Client: My starting design is a nanobody against YbaK, the Cys-tRNA(Pro)/Cys-tRNA(Cys) deacylase from Planctomycetota.

The target sequence: MKIQEYLEQHGVSYQRHEHAPAYTAQEVAAEEHVSGNMLAKGVLVKADEDFVLCVLPASFKLDMEKVGQALKARRVRLADENELARCFPDAEVGAEPPFGSLYNLSTLVDRHLADNAEIVFQSGSHREVIRMHYADYASLVRPQVIDLAVRAC

The nanobody sequence: QVQLVESGGGLVQAGGSLRLSCAASGSTSNIDWMGWYRQAPGKQRELVAAIDSRGKTNYADSVKGRFTISRGNAKNTVYLQMNSLSVEDTAVYYCAALAYDGKGGGGGLLDKLYWGQGTQVTVSS

Backbone model:
């Protein structure tokens, strides 16, 4: 199911914007004229035997030690390309929506993302974003909200 | 560390063609995608074309249908075939690669793009 169909089925208001191809969070933020603080990115990790989607502002980077402590995992690593493609078969690599509830993934959200009234993310394409209320995102995804990131310099 | 070396730039007449090459070396096992950016005098650098590890391509609207990105046999080399060139295509063309070190949702790390030194493409009228 595409993210737009998912949001519509749940009666969620959102805005959809197409943009020139953009591959980095910095490029997407520039195309959409938004802060990297409200641009959400998902990082797929494997914690022991489980995949977990870690969602954080684009202006931050994931702290694997904090993730391991929060999950009480013996080993945490980044998912590899094949694992990412299997978890997000309908998304372009690097443009995966941060929606664990749609993709059947447990989701952690960095507390700094939760400080935003609205969030922006790529919809599965390097040419398209969705903008929505964070409260609606949290209601659908029901993430564990924790401190899992550090600001990127 | 990844090093990128471009070749194939030069002077060409409008309507002509050029083929750019970019070879990646070093720690290349983690490259998510490779691509080409360009920067014309007085303009911001823009994405021209990209190809990911699964072969999915993307093009700027201004070059779609005229430019083709492809990969070499070893996946550490990309080519940009540029046809029907116009003076507006004059720019320094940069090879870029994003190494897989984080992932998903909004492109990798903000500052982890690797860049080549650039090759000049000049289209004369």
């Amino acid at each position: 199911m595409k993210i737009q169909e998912y949001l519509e089925q749940h009666g969620v208001s959102y805005q959809r914007h197409e943009h020139a191809p953009a591959y980095t969070a910095q490029e997407v933020a520039a195309e959409e004229h938004v802060s990297g603080n409200m641009l959400a990115k998902g990082v797929l990790v494997k914690a022991d035997e489980d995949f977990v989607l870690c969602v954080l502002p684009a202006s931050f980077k994931l702290d694997m030690e904090k993730v391991g402590q929060a999950l009480k995992a013996r080993r945490v690593r980044l998912a590899d390309e094949n694992e990412l493609a299997r978890c997000f078969p309908d998304a372009e690599v690097g443009a995966e929506p941060p929606f664990g509830s749609l993709y059947n993934l447990s989701t952690l959200v960095d507390r700094h993302l939760a400080d935003n009234a609205e969030i922006v993310f790529q919809s599965g394409s390097h040419r398209e974003v969705i903008r929505m209320h964070y409260a609606d995102y949290a209601s659908l995804v029901r993430p564990q909200v924790i401190d899992l990131a550090v600001r990127a310099c | 560390q990844v090093q990128l070396v471009e070749s194939g730039g030069g002077l060409v007449q409008a309507g002509g063609s050029l083929r750019l090459s970019c070879a990646a070396s070093g720690s290349t096992s983690n490259i998510d995608w490779m691509g080409w950016y360009r920067q014309a005098p007085g303009k911001q650098r823009e994405l021209v074309a990209a190809i990911d590890s699964r072969g999915k391509t993307n093009y700027a609207d201004s070059v779609k249908g005229r430019f083709t990105i492809s990969r070499g046999n070893a996946k550490n080399t990309v080519y940009l075939q540029m046809n029907s060139l116009s003076v507006e295509d004059t720019a320094v063309y940069y090879c870029a690669a994003l190494a897989y070190d984080g992932k998903g949702g909004g492109g990798g790390l903000l500052d982890k793009l690797y860049w080549g030194q650039g090759t000049q493409v000049t289209v004369s009228s």

How does it sit on the target?

Consultant: The structures and binding effects here all come from computation, not measurement. Numbering runs sequentially along each chain, with no antibody scheme.

The binder's W33, L47, A50 and N58 gather around target Y23, while D52 and R54 in CDR2 lie against target V93. From the framework, Y37 hydrogen-bonds to target E27 and D61 forms a salt bridge with target R127. In CDR3, G107 makes a backbone hydrogen bond with target G94, and L113 rests against target T24.

Client: I'm worried the first trial, D32L, might wreck binding. Should I be?

Consultant: No, it is predicted to enhance binding greatly. This CDR1 aspartate has no stable contact, whereas leucine reaches target V93. A hydrocarbon side chain probably suits that valine better than a charge that prefers water. D32L is kept, making this the incumbent, the best design so far and the base for the next substitution.

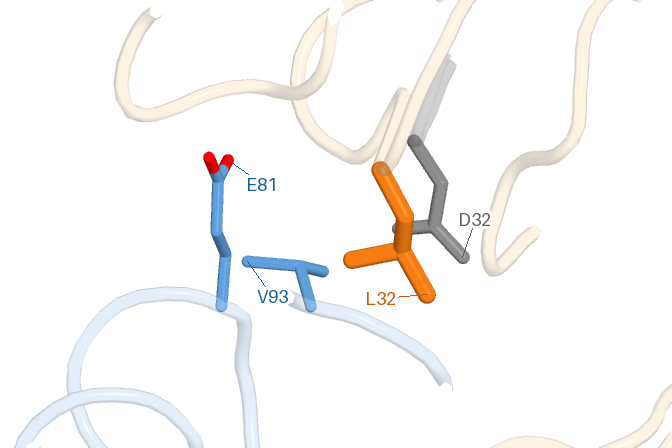
D32L is shown with target E81 and V93, with the old side chain gray, the new one orange and target residues blue. Here and below, any dashes link polar atoms that lie close in one sampled model; the description keeps to bonds found in a majority of the models.

Client: How does N58D fare against the incumbent?

Consultant: About equally, by prediction. Binder N58 hydrogen-bonds to target Y23, E92 and R127. Aspartate trades those bonds for a salt bridge with R127, and binder K56 gains one with target E92, but binder D52 and R54 lose touch with target V93. Gains and losses may cancel, and N58 stays.

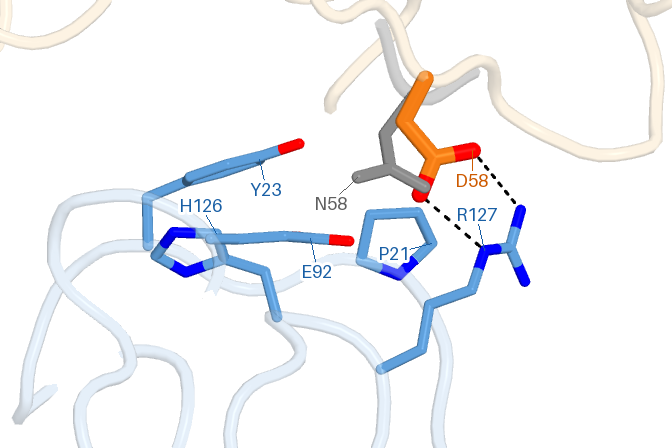
N58D is shown with target P21, Y23, E92, H126 and R127.

Client: Is the Y59T variant a stronger binder than the incumbent?

Consultant: No, it is modelled as equivalent. This CDR2 position bonds to target R127 through its backbone, which threonine does too. That may be why the ring is not missed. The incumbent stands.

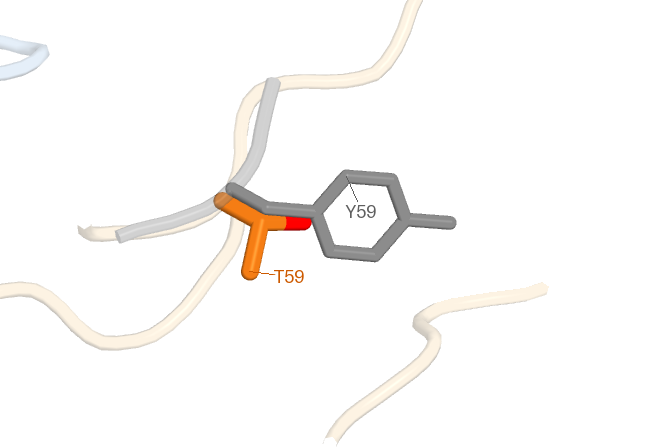
Y59T is shown, with no target residue near enough to draw.

Client: Does R54K cost us anything in binding?

Consultant: No cost is predicted, and no gain. Like arginine, lysine lies along target A85 and V93 and bonds to the backbone of A91, adding a bond to that of F88. Either long, positive side chain seems able to serve here, and the binder keeps R54.

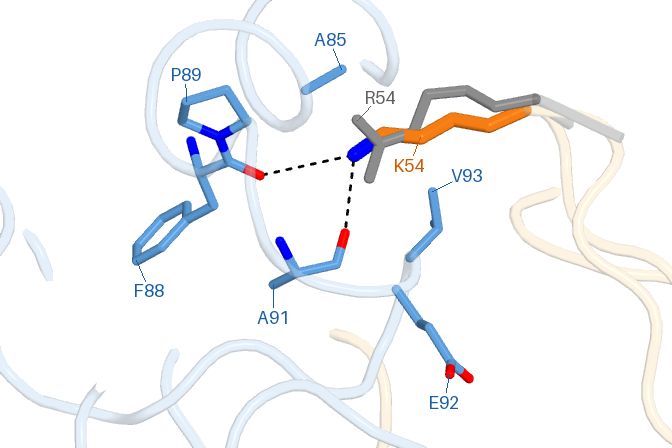
R54K is shown with target residues including A85, F88, A91 and V93.

Client: If the binder carried G108T, would binding get stronger?

Consultant: No, it is expected to stay about the same. This CDR3 glycine makes a backbone hydrogen bond to target E96, while threonine finds no lasting partner. That bond appears dispensable, but the substitution is not carried forward.

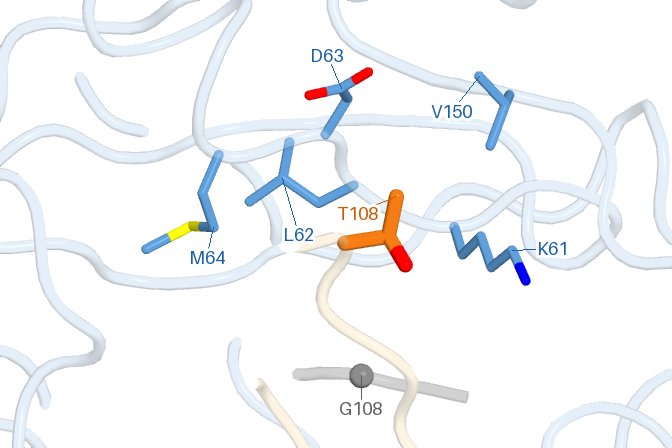
G108T is shown near target K61, L62, D63 and M64, with the old binder overlaid on the new pose.

Client: Is the K112H variant predicted to bind more strongly?

Consultant: Yes, the prediction is stronger binding. Neither residue at this CDR3 position holds a contact with the target. Elsewhere in the loop, however, Y100 gains a hydrogen bond to the backbone of target L44 and a contact with target A79. The effect may be indirect, through how the loop settles. K112H joins D32L in the incumbent.

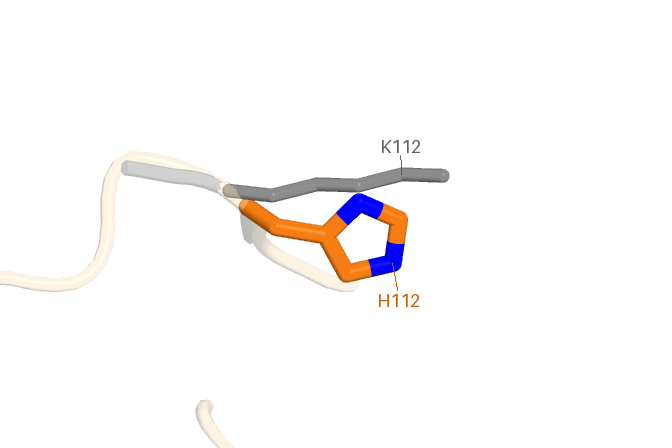
K112H is shown, with no target residue close enough to appear.

Client: Should I worry that L32N might wreck binding?

Consultant: Binding is predicted to worsen, yes. In the incumbent, L32 nestles against target E81, L84 and V93. Asparagine keeps only V93, and the binder shifts. Both asparagine and aspartate are near leucine in size yet do worse, which suggests this patch wants a nonpolar side chain. L32 stays.

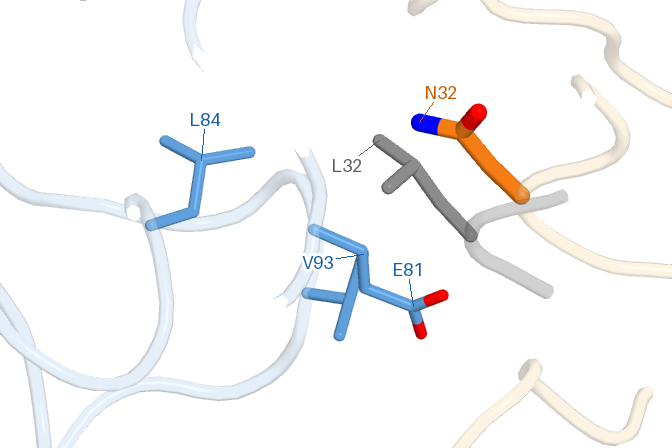
L32N is shown with target E81, L84 and V93.

Client: Could you briefly describe how R54Y compares with the incumbent?

Consultant: It fares far worse in the predictions. Tyrosine still meets target A85 and V93, but lacks arginine's hydrogen bonds to the target backbone at P89 and A91. Binder N58 also loses its bond to target E92. Since lysine is tolerated, the likely need is a flexible, positive donor that reaches backbone carbonyls. R54 remains.

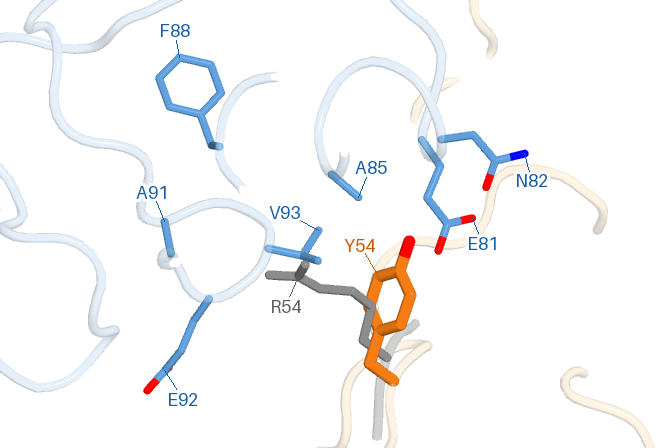
R54Y is shown with target residues including A85, F88, A91 and V93.

Client: Is D111L a stronger binder than the incumbent?

Consultant: No, it is computed to be far weaker. D111 in CDR3 only grazes target T24, and leucine makes no stable contact. The pose moves, and binder Y100 swaps its backbone partner from target L44 to A79. So faint an original contact does not explain so large a loss, though the aspartate may help organize the loop. It is retained.

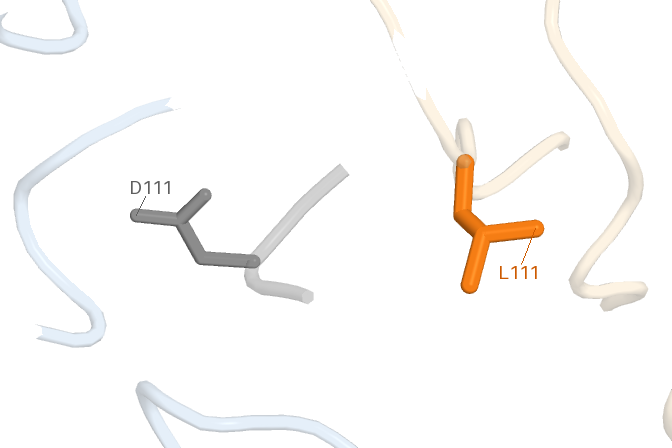
D111L is shown with the old binder overlaid on the new pose and no target residue near enough to draw.

Client: Does D111R cost us anything?

Consultant: Yes, a great deal of predicted binding. Arginine merely brushes target G42 and V43, in place of aspartate's light touch on T24. Again the pose shifts and binder Y100 loses its bond to target L44. With a nonpolar and a positive replacement both failing, aspartate's small size or negative charge probably matters. The incumbent holds.

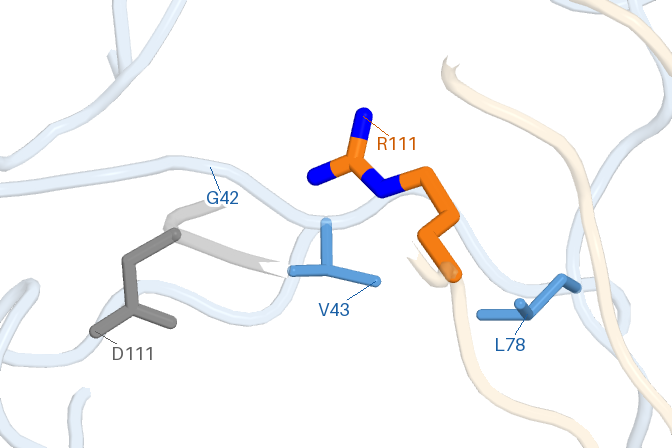
D111R is shown with target G42, V43 and L78, with the old binder overlaid on the new pose.

Client: If the binder carried Y59F, would it hold the target more tightly?

Consultant: No, modelled binding stays about the same. The backbone bond to target R127 survives removal of the hydroxyl. Together with the threonine trial, this suggests the side chain matters little, and the binder keeps Y59.

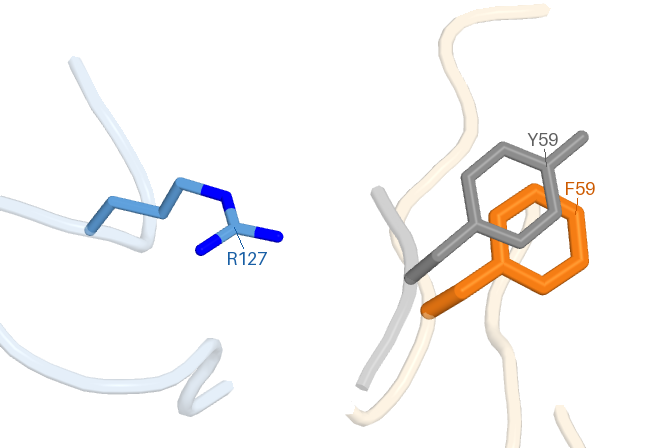
Y59F is shown with target R127.

Client: Is D52F predicted to bind more strongly?

Consultant: No, it is predicted to bind far more weakly. Binder D52 sits against target V93, but with phenylalanine the complex has no reliable arrangement, so there are no new contacts to read. The ring may be too bulky for this spot. D52 stays.

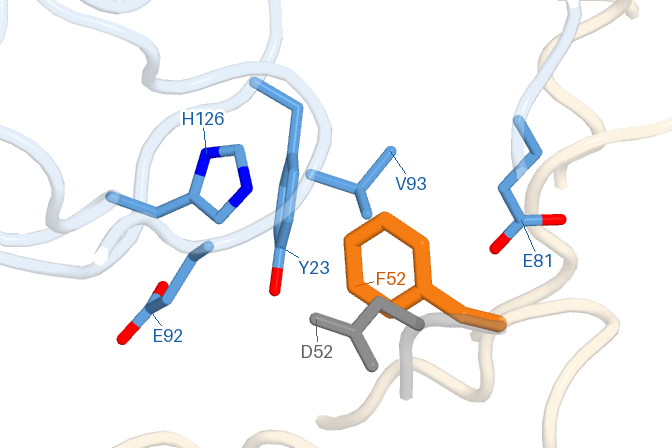
D52F is shown with target Y23, E81, E92, V93 and H126.

Client: I'm worried about what Y100F might do to binding. Should I be?

Consultant: Yes, binding is expected to weaken. Phenylalanine keeps the ring's contacts with target L78 and A79 and adds L84, but the hydrogen bond to the backbone of target L44 is gone. Only the hydroxyl is removed, so that bond seems worth more than the added contact. The binder keeps Y100.

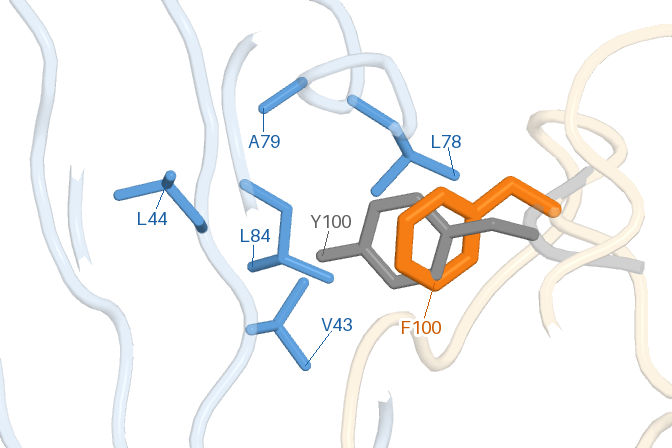
Y100F is shown with target V43, L44, L78, A79 and L84.

Client: How, in short, does D52L fare against the incumbent?

Consultant: Far worse, as modelled. Leucine might seem a natural partner for target V93, which the aspartate touches, yet this variant cannot be placed with any certainty either. Both larger, nonpolar replacements fail, so I infer a need for something small and polar. The incumbent is unchanged.

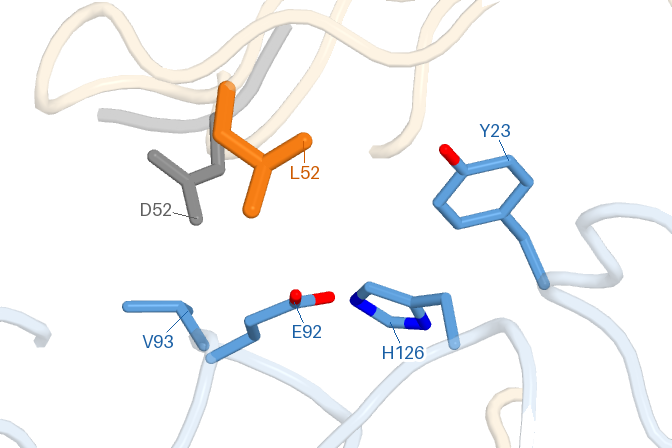
D52L is shown with target Y23, E92, V93 and H126.

Client: Is the N58R variant a stronger binder?

Consultant: No, its predicted binding is far weaker. Asparagine fits against target P21 and Y23 and bonds to Y23, E92 and R127, while arginine yields no trustworthy pose. Since the similarly sized aspartate is tolerated, arginine may crowd the site or repel target R127. N58 is kept.

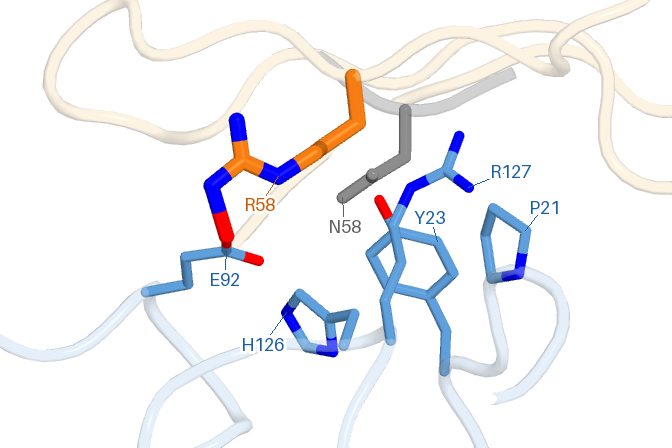
N58R is shown with target P21, Y23, E92, H126 and R127.

Client: Does L110D cost us any binding?

Consultant: No, it brings a large predicted gain. Both residues at this CDR3 position only skim target Y23, T24 and A25, with leucine also grazing K41. The gains lie elsewhere: binder D111 bonds to the backbone of target A25, binder L109 meets target T24, and binder Y100 meets target L84. Meanwhile CDR2 gives up hydrogen bonds to target A91 and R127. Aspartate may favor a loop shape that seats its neighbors better, though its own contacts do not explain the result. L110D is carried forward.

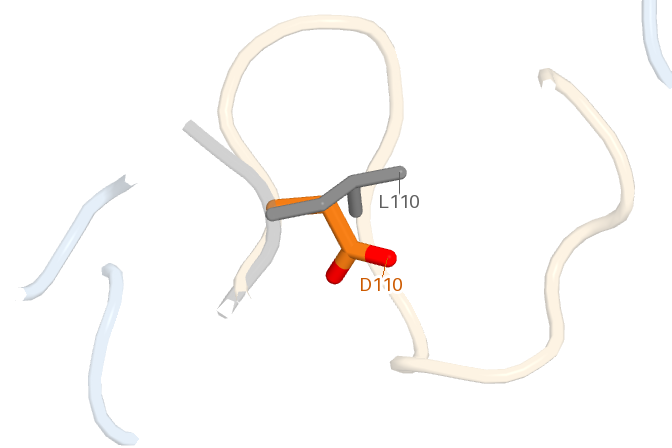
L110D is shown, with no target residue close enough to draw.

Client: Which design comes out best overall?

Consultant: The one carrying D32L, K112H and L110D. It is predicted to bind far better than the start, and its interface is modelled with confidence.

Its sequence: QVQLVESGGGLVQAGGSLRLSCAASGSTSNILWMGWYRQAPGKQRELVAAIDSRGKTNYADSVKGRFTISRGNAKNTVYLQMNSLSVEDTAVYYCAALAYDGKGGGGGLDDHLYWGQGTQVTVSS

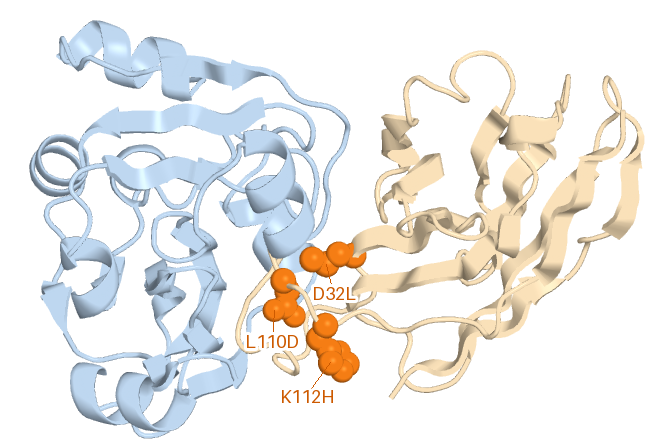
The whole final complex is shown with the target pale blue, the binder pale orange and the side chains that differ from the start as orange spheres.

Client: So what does this target want from a binder?

Consultant: Around target V93, the predictions favor nonpolar leucine at binder position 32, small, polar aspartate at 52, and arginine or lysine at 54. Beside target Y23, they favor a compact hydrogen-bonding residue at binder position 58, either asparagine or aspartate. Binder W33, L47 and A50 also line that tyrosine, and binder Y37 bonds to target E27, though no trial tests them.

In CDR3, they favor tyrosine at 100, with its hydroxyl available to the backbone of target L44, and aspartate at 111, which in the best design bonds to the backbone of target A25 and Q26. Binder L109, also untested, lies against a patch including target V28 and L39. Aspartate at 110 and histidine at 112 seem to help indirectly, so residues with little target contact still deserve attention. Binder positions 59 and 108 tolerate the substitutions tried.

The predictions argue against aspartate or asparagine at 32, bulky nonpolar residues at 52, tyrosine at 54, arginine at 58, removing the hydroxyl at 100, and leucine or arginine at 111.